Student: How does a small protein grip a site that mixes greasy side chains, positive charges and the exposed backbone of a strand? That is the problem on this acyltransferase from Bifidobacterium pseudolongum.

The target is: MKSINSFRNLRSRSIVRKIWPNLTASTTVRLPINVRGWKYITVGNDCYFGPGCRIEAWDSYGTESFSPTIMFGARTRVAGNLHIGAINSVVIGEDVLIGRDVFITDHAHGNSSIEQQTIAPNDRPLFSKGAVYVGDKVWICERAIILPGVHIGSGSIIGAGAVVTHDVPAGCVVGGNPARIVKHIVPPEQ

The starting minibinder is: SEFEEEFLEFKRIYEKAAANQEEGIDEPVYEGDLAFFFNAEEFKIFKKRYEDFAKEYEEWLASQ

Co-folded model of the target and the binder:
């Protein structure tokens, strides 16, 4: 008889595919999982999602409508507890490694304008200052945060606990809050 | 059986999603370790898949 864990994993993957029809056959999803907007989420071949992921593509909020996109490139692996949300676009490249407890978002509740200070945060309209892009072969370490509008160049390493508020060039190691470049793996040309 | 348990789990998810649609509730459906949100278009697709699974289940019952 198959182990309890093997049985649960097989059954859970079967039911996930019945709900999420465009999930690639070669991708593994571990439970628990929380999904909003599956029709806006594209997953490449051979991906892995560890337990506890929350993947949210918002096509509406209150009276606002959006055309969100979330994309995961082939062979990208998520260790678990990823929270990723889009009202605009979040694109993750191929062969990316995402550590546990990472947060990636292209939006926030409102902005810092003075007129919005009189509105409860939950009642403010969602706002995206820009799409998020993560290049191929990036390593996003455990508990990192990727904020709206950030583009991370291929091959870069986002250090554990880093809060990335600005673009990261390709081939860099960044760390801290706010994140700063701590090493150029590939020396800058200029 | 494993097949019957899978169908009954799927049916519970369907029933919750249908109730949310009828009442206009903008919340995920929760069942065990799953949470899925359905807008109207997504629910239409999901409903068809439930109907197909239910037909498959009835055929399986008849073959027992």
């Amino acid at each position: 008889m198959k182990s309890i864990n093997s049985f649960r994993n097989l059954r859970s993957r079967s039911i996930v595919r019945k709900i999420w029809p465009n999930l690639t056959a070669s991708t593994t999803v571990r439970l628990p999982i929380n999904v909003r907007g599956w029709k806006y989420i594209t997953v490449g071949n051979d991906c892995y999602f560890g337990p506890g992921c929350r993947i949210e593509a918002w096509d509406s909020y209150g009276t606002e409508s959006f055309s969100p996109t979330i994309m995961f490139g082939a062979r990208t692996r998520v260790a678990g507890n990823l929270h990723i949300g889009a009202i605009n676009s979040v694109v993750i490249g191929e062969d990316v490694l995402i550590g546990r407890d990472v947060f990636i978002t292209d939006h926030a509740h409102g902005n810092s304008s003075i007129e919005q200070q009189t509105i409860a945060p939950n009642d403010r309209p969602l706002f995206s200052k820009g799409a998020v892009y993560v290049g191929d072969k990036v390593w996003i370490c455990e508990r990192a945060i990727i904020l709206p509008g950030v583009h991370i160049g291929s091959g870069s390493i986002i250090g554990a606990g880093a809060v990335v508020t600005h673009d990261v060039p390709a081939g860099c190691v960044v760390g801290g809050n706010p994140a700063r470049i701590v090493k150029h793996i590939v020396p800058p040309e200029q | 059986s494993e097949f019957e348990e899978e169908f009954l789990e799927f049916k519970r998810i369907y029933e919750k999603a249908a109730a949310n649609q009828e009442e206009g509730i903008d919340e995920p459906v929760y069942e065990g370790d799953l949470a899925f949100f359905f807008n109207a278009e997504e629910f239409k697709i999901f409903k068809k898949r439930y109907e197909d699974f239910a037909k498959e289940y009835e055929e399986w019952l008849a073959s027992q």

Tutor: The binder lays its strand, D33 to F37, against target I33 to V35. Its F36, F38 and F46 gather around target I19, while its second helix reaches target W38 and K39. All structures and binding outcomes here come from computation, and none is a measurement.

Student: Calling the best design so far the parent, what does E9Q+A35T do?

Tutor: Predicted binding is stronger, so this mutant becomes the parent. In the first helix, Q9 gives up a salt bridge to target R11 but still touches I15. T35 keeps alanine's backbone hydrogen bonds and its contact with target N34. Threonine's preference for strands may help, though the contacts show no clear cause and neither mutation is tested alone.

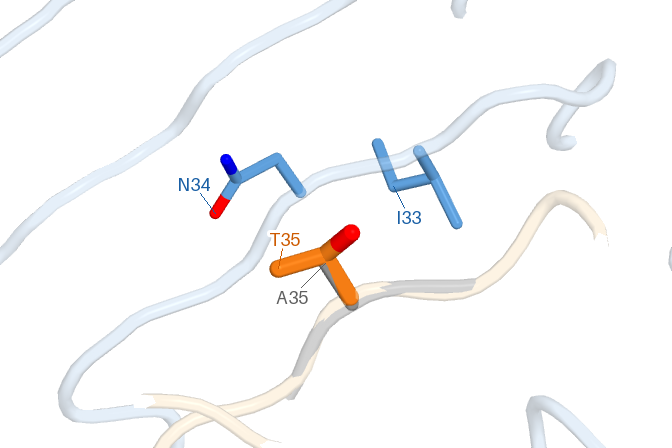
A35T beside target I33 and N34, with the old side chain gray, the new one orange and target residues blue. Each close-up shows one of several predicted models, with close polar atoms joined by dashes; a bond that most other predictions lack is treated as absent in the text.

Student: What about L34N+T35E?

Tutor: It is predicted to diminish binding. Binder N34 hydrogen-bonds to the backbone of target I33, and E35 forms a salt bridge with target R54. However, leucine's contacts with target I15 and L31 disappear, as does binder D33's backbone pairing. The new polar bonds apparently cannot repay those losses.

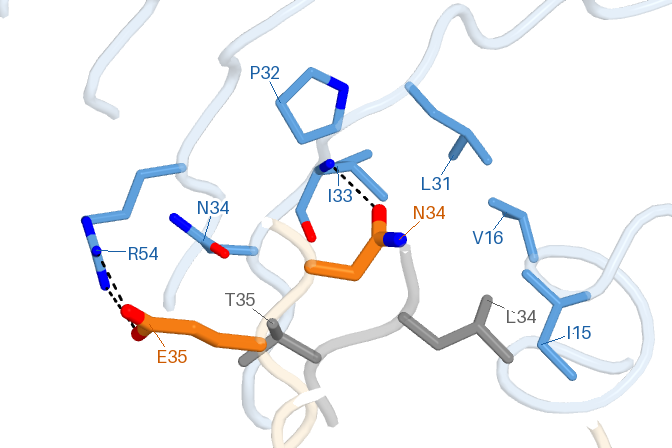
L34N+T35E with target I15, L31, P32, I33, N34 and R54.

Student: And E6I+E42S, one in each helix?

Tutor: That brings a large predicted loss, with no reliable placement of the binder. In the parent, E6 hydrogen-bonds to target S14, while E42 lies against target W38 and K39 and bonds to the W38 backbone. Isoleucine has no polar group and serine may be too short, so either could be responsible.

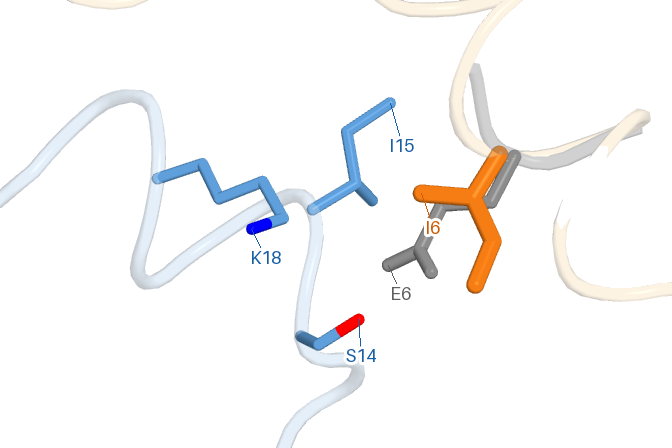
E6I laid onto the parent's pose, near target S14, I15 and K18.

Student: How does F38A fare?

Tutor: Predicted binding is far weaker, and the binder's position becomes uncertain. Binder F38 sits in the loop after the strand and covers target I19. A methyl group probably cannot replace that ring's hydrophobic surface, and the ring may also support the binder's fold.

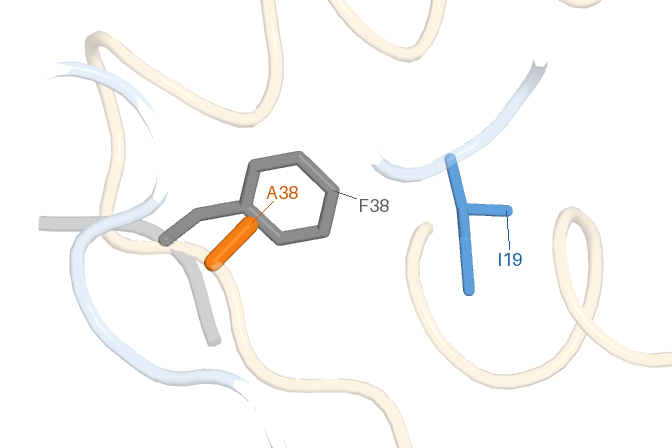
F38A beside target I19.

Student: What happens with E2P+D33I?

Tutor: The pair is predicted to be severely damaging, leaving no trustworthy complex. Binder E2 has no steady target contact, whereas D33 touches target L31 and P32 and pairs with the I33 backbone. Isoleucine might disturb the entry to the strand, or proline the first helix.

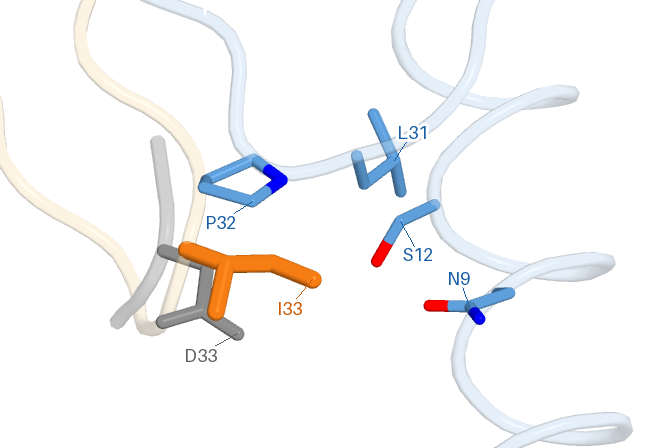
D33I with target N9, S12, L31 and P32.

Student: Does F10L+L34I change anything?

Tutor: It yields a predicted gain, and both mutations are carried forward. Binder L10 keeps contact with target K18 but lets go of I15 and I19. I34 touches target I15 and L31 as leucine does, and binder F36 now also reaches target V16 and W20. The hydrophobic cluster may settle better, though the credit cannot be divided.

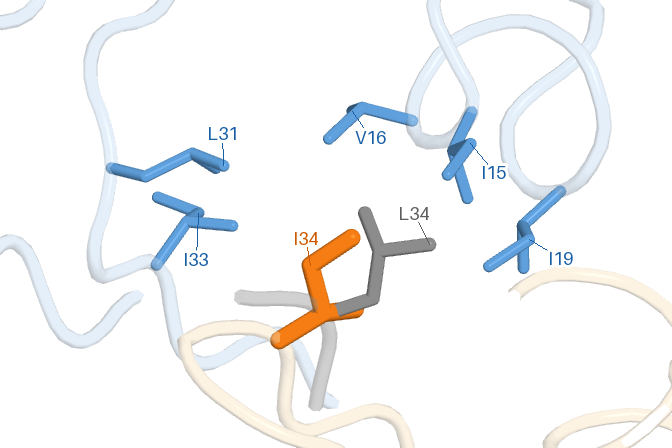
L34I among target I15, V16, I19, L31 and I33.

Student: What of F37Q+F46W?

Tutor: It is predicted to be tolerated, with no clear change, so the parent stays. Binder Q37 preserves the backbone bond to target V35 and the contact with R36. W46 still touches target I19 and adds a hydrogen bond to the K18 backbone, but binder R49 loses its own bond there. Such exchanges may cancel.

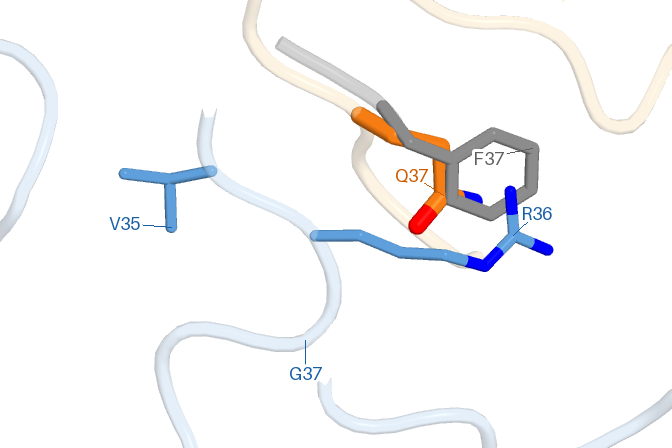
F37Q next to target V35, R36 and G37.

Student: Suppose we enlarge two side chains with I34Y+F38W?

Tutor: Predicted binding is weaker. Binder Y34 retains target I15 and L31 and adds V16, I19 and I33, while W38 stays on target I19. Yet binder F36 loses target V16. The larger rings may crowd the cluster, so touching more residues need not mean fitting better.

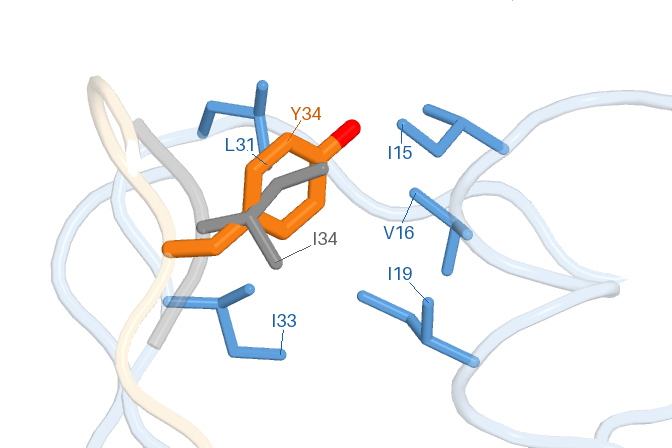
I34Y among target I15, V16, I19, L31 and I33.

Student: And F36N+E41M?

Tutor: A steep loss is predicted, and no dependable binding arrangement emerges. Binder F36 nestles among target V16, I19, W20 and V35, a greasy setting that should suit asparagine poorly. Methionine also lacks the charge for E41's salt bridge to target K39. Both could contribute.

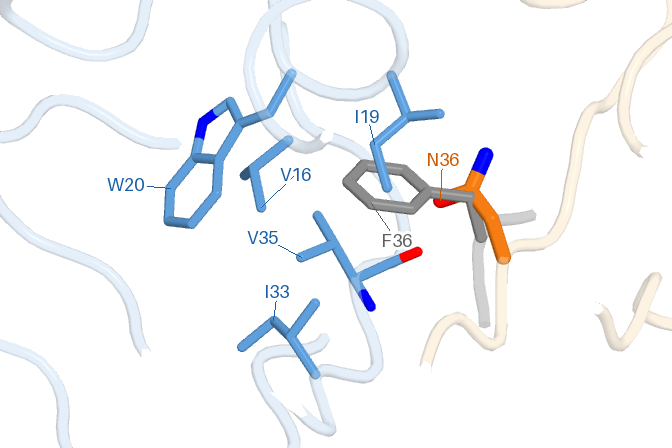
F36N with target V16, I19, W20, I33 and V35.

Student: How about D33E+F38K?

Tutor: It is predicted to diminish binding sharply, with the docking left unresolved. Glutamate lengthens the side chain beside target L31 and P32, and lysine puts a charge where a ring covers target I19. Given F38A, losing the ring could be enough, so this says little about D33E.

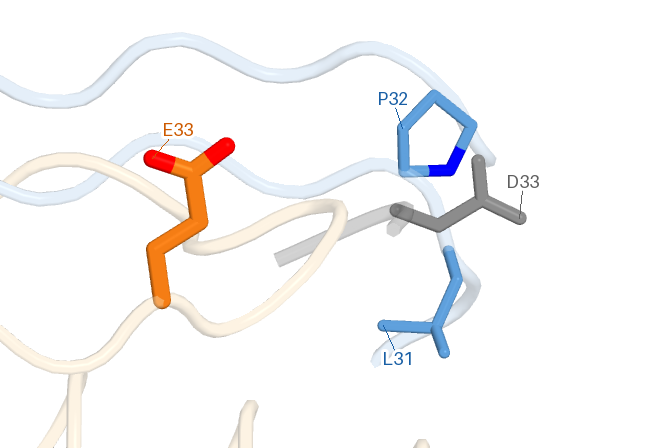
D33E laid onto the parent's pose, beside target L31 and P32.

Student: What does F36P+F46V do?

Tutor: Predicted binding is much weaker, again without a credible complex. Proline removes the ring that meets target V16, I19, W20 and V35, and its constrained backbone suits strands poorly. Valine shortens binder position 46, which also rests on target I19. Together they probably dismantle the hydrophobic cluster.

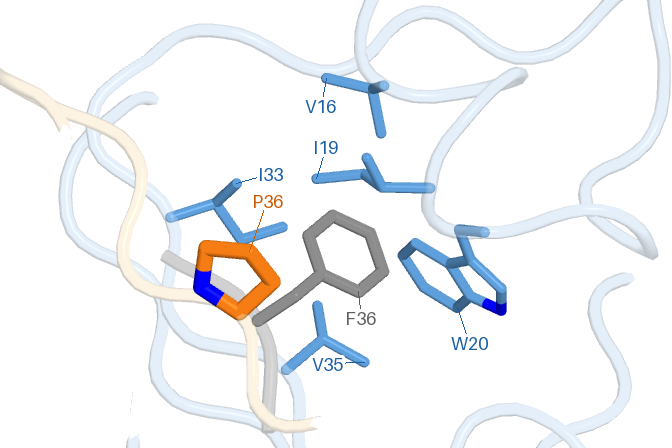
F36P with target V16, I19, W20, I33 and V35.

Student: And E6N alone?

Tutor: Predicted binding is essentially unchanged, and the parent keeps E6. In this parent the glutamate simply rests against target I15, and asparagine does likewise. The negative charge seems dispensable here.

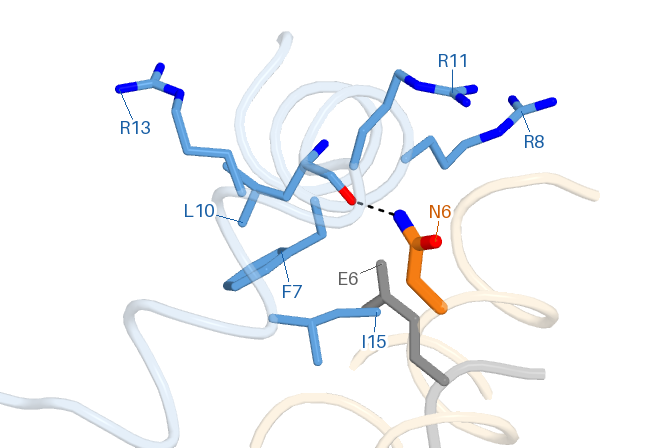
E6N near target F7, R11, R13 and I15.

Student: What about F37I?

Tutor: This is predicted to be highly damaging. Isoleucine keeps the backbone bond to target V35 and the contact with R36, and binder D26 even gains a salt bridge to R36. The contacts do not explain the loss. Branching near the backbone may fit badly, since phenylalanine and glutamine both lack it.

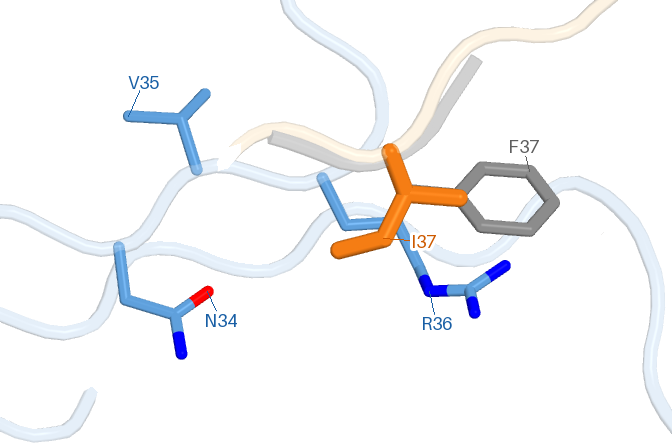
F37I beside target N34, V35 and R36.

Student: And F37H?

Tutor: It is predicted to boost binding, making this the new parent. Histidine keeps phenylalanine's contacts and adds a hydrogen bond to target R36. Binder I34 also reaches target V16, and binder E42 gains contact with target G37 and a bond to the K39 backbone. A flat ring that can accept a hydrogen bond plausibly suits the arginine.

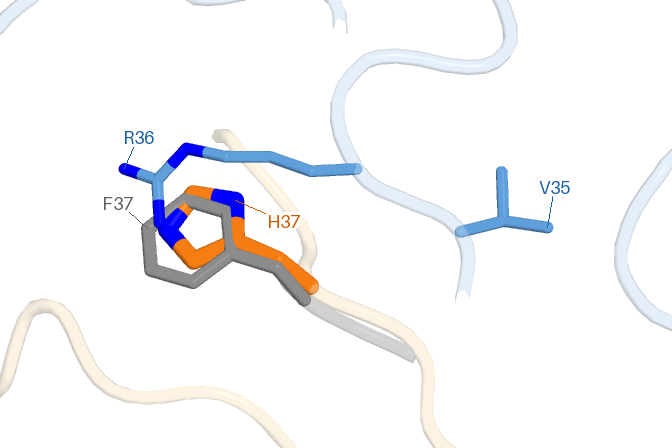
F37H beside target V35 and R36.

Student: What comes of E6L+E42L?

Tutor: The result is a large predicted loss, with no convincing placement. Binder E6 only touches target I15, but E42 lies along target G37, W38 and K39 and bonds to the backbone of the latter two. Leucine's side chain cannot make those bonds. That points toward E42, although both mutants that replace it also make position 6 hydrophobic.

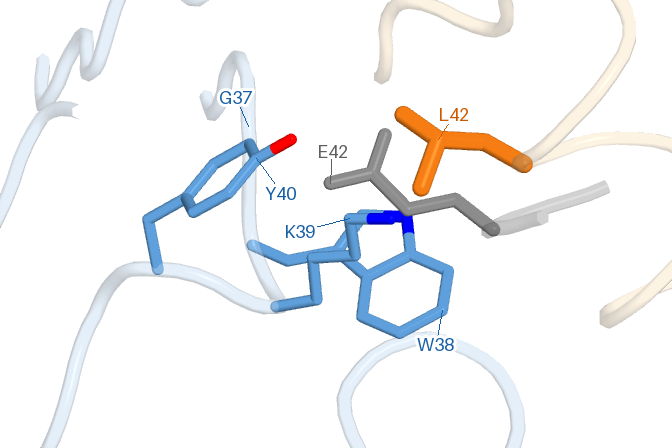
E42L with target G37, W38, K39 and Y40.

Student: How does D26L fare?

Tutor: Predicted binding is weaker, so D26 stays. This aspartate in a binder loop forms a salt bridge with target R36, whereas leucine hardly grazes the arginine. The lost charge pairing is the likely cost.

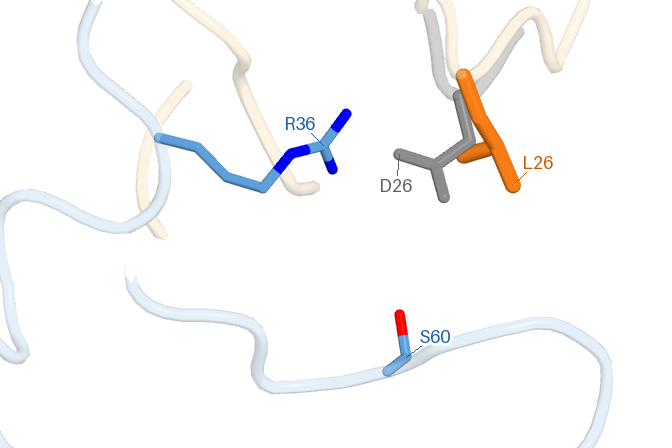
D26L near target R36 and S60.

Student: Which design is best overall?

Tutor: The one carrying E9Q+F10L+L34I+A35T+F37H. Its predicted binding is far stronger than the starting design's, and its interface is modelled with confidence.

Its sequence is: SEFEEEFLQLKRIYEKAAANQEEGIDEPVYEGDITFHFNAEEFKIFKKRYEDFAKEYEEWLASQ

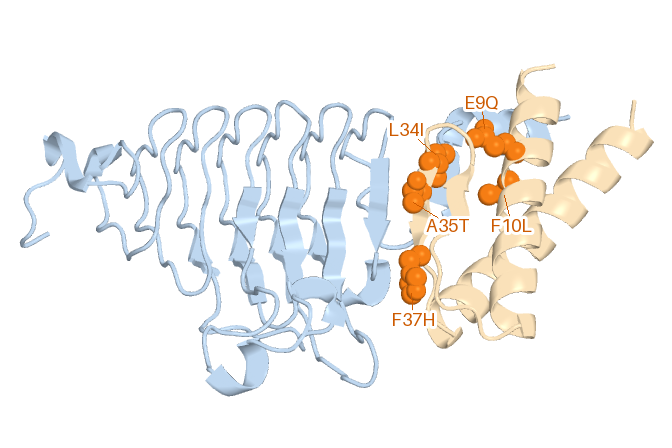
The whole final complex, with the target pale blue, the binder pale orange and side chains that differ from the start as orange spheres.

Student: So what does this target want from a binder?

Tutor: The predictions favor a strand paired with target I33 and V35, backed by a hydrophobic cluster over target I15, V16, I19 and W20. In the binder, that means a medium aliphatic residue at 34 and aromatic rings at 36, 38 and 46, with F38 the one supported by a single mutation. Around the cluster they favor polar partners: histidine at 37 and aspartate at 26 for target R36, and probably glutamates at 41 and 42 for target K39 and the nearby backbone. Binder position 6 accepts either glutamate or asparagine.

They argue against alanine at 38, isoleucine at 37 and leucine at 26. On the less certain evidence of paired mutations, they also discourage replacing D33 or E42, putting proline in the strand, introducing asparagine or lysine into the cluster, and enlarging 34 and 38 together.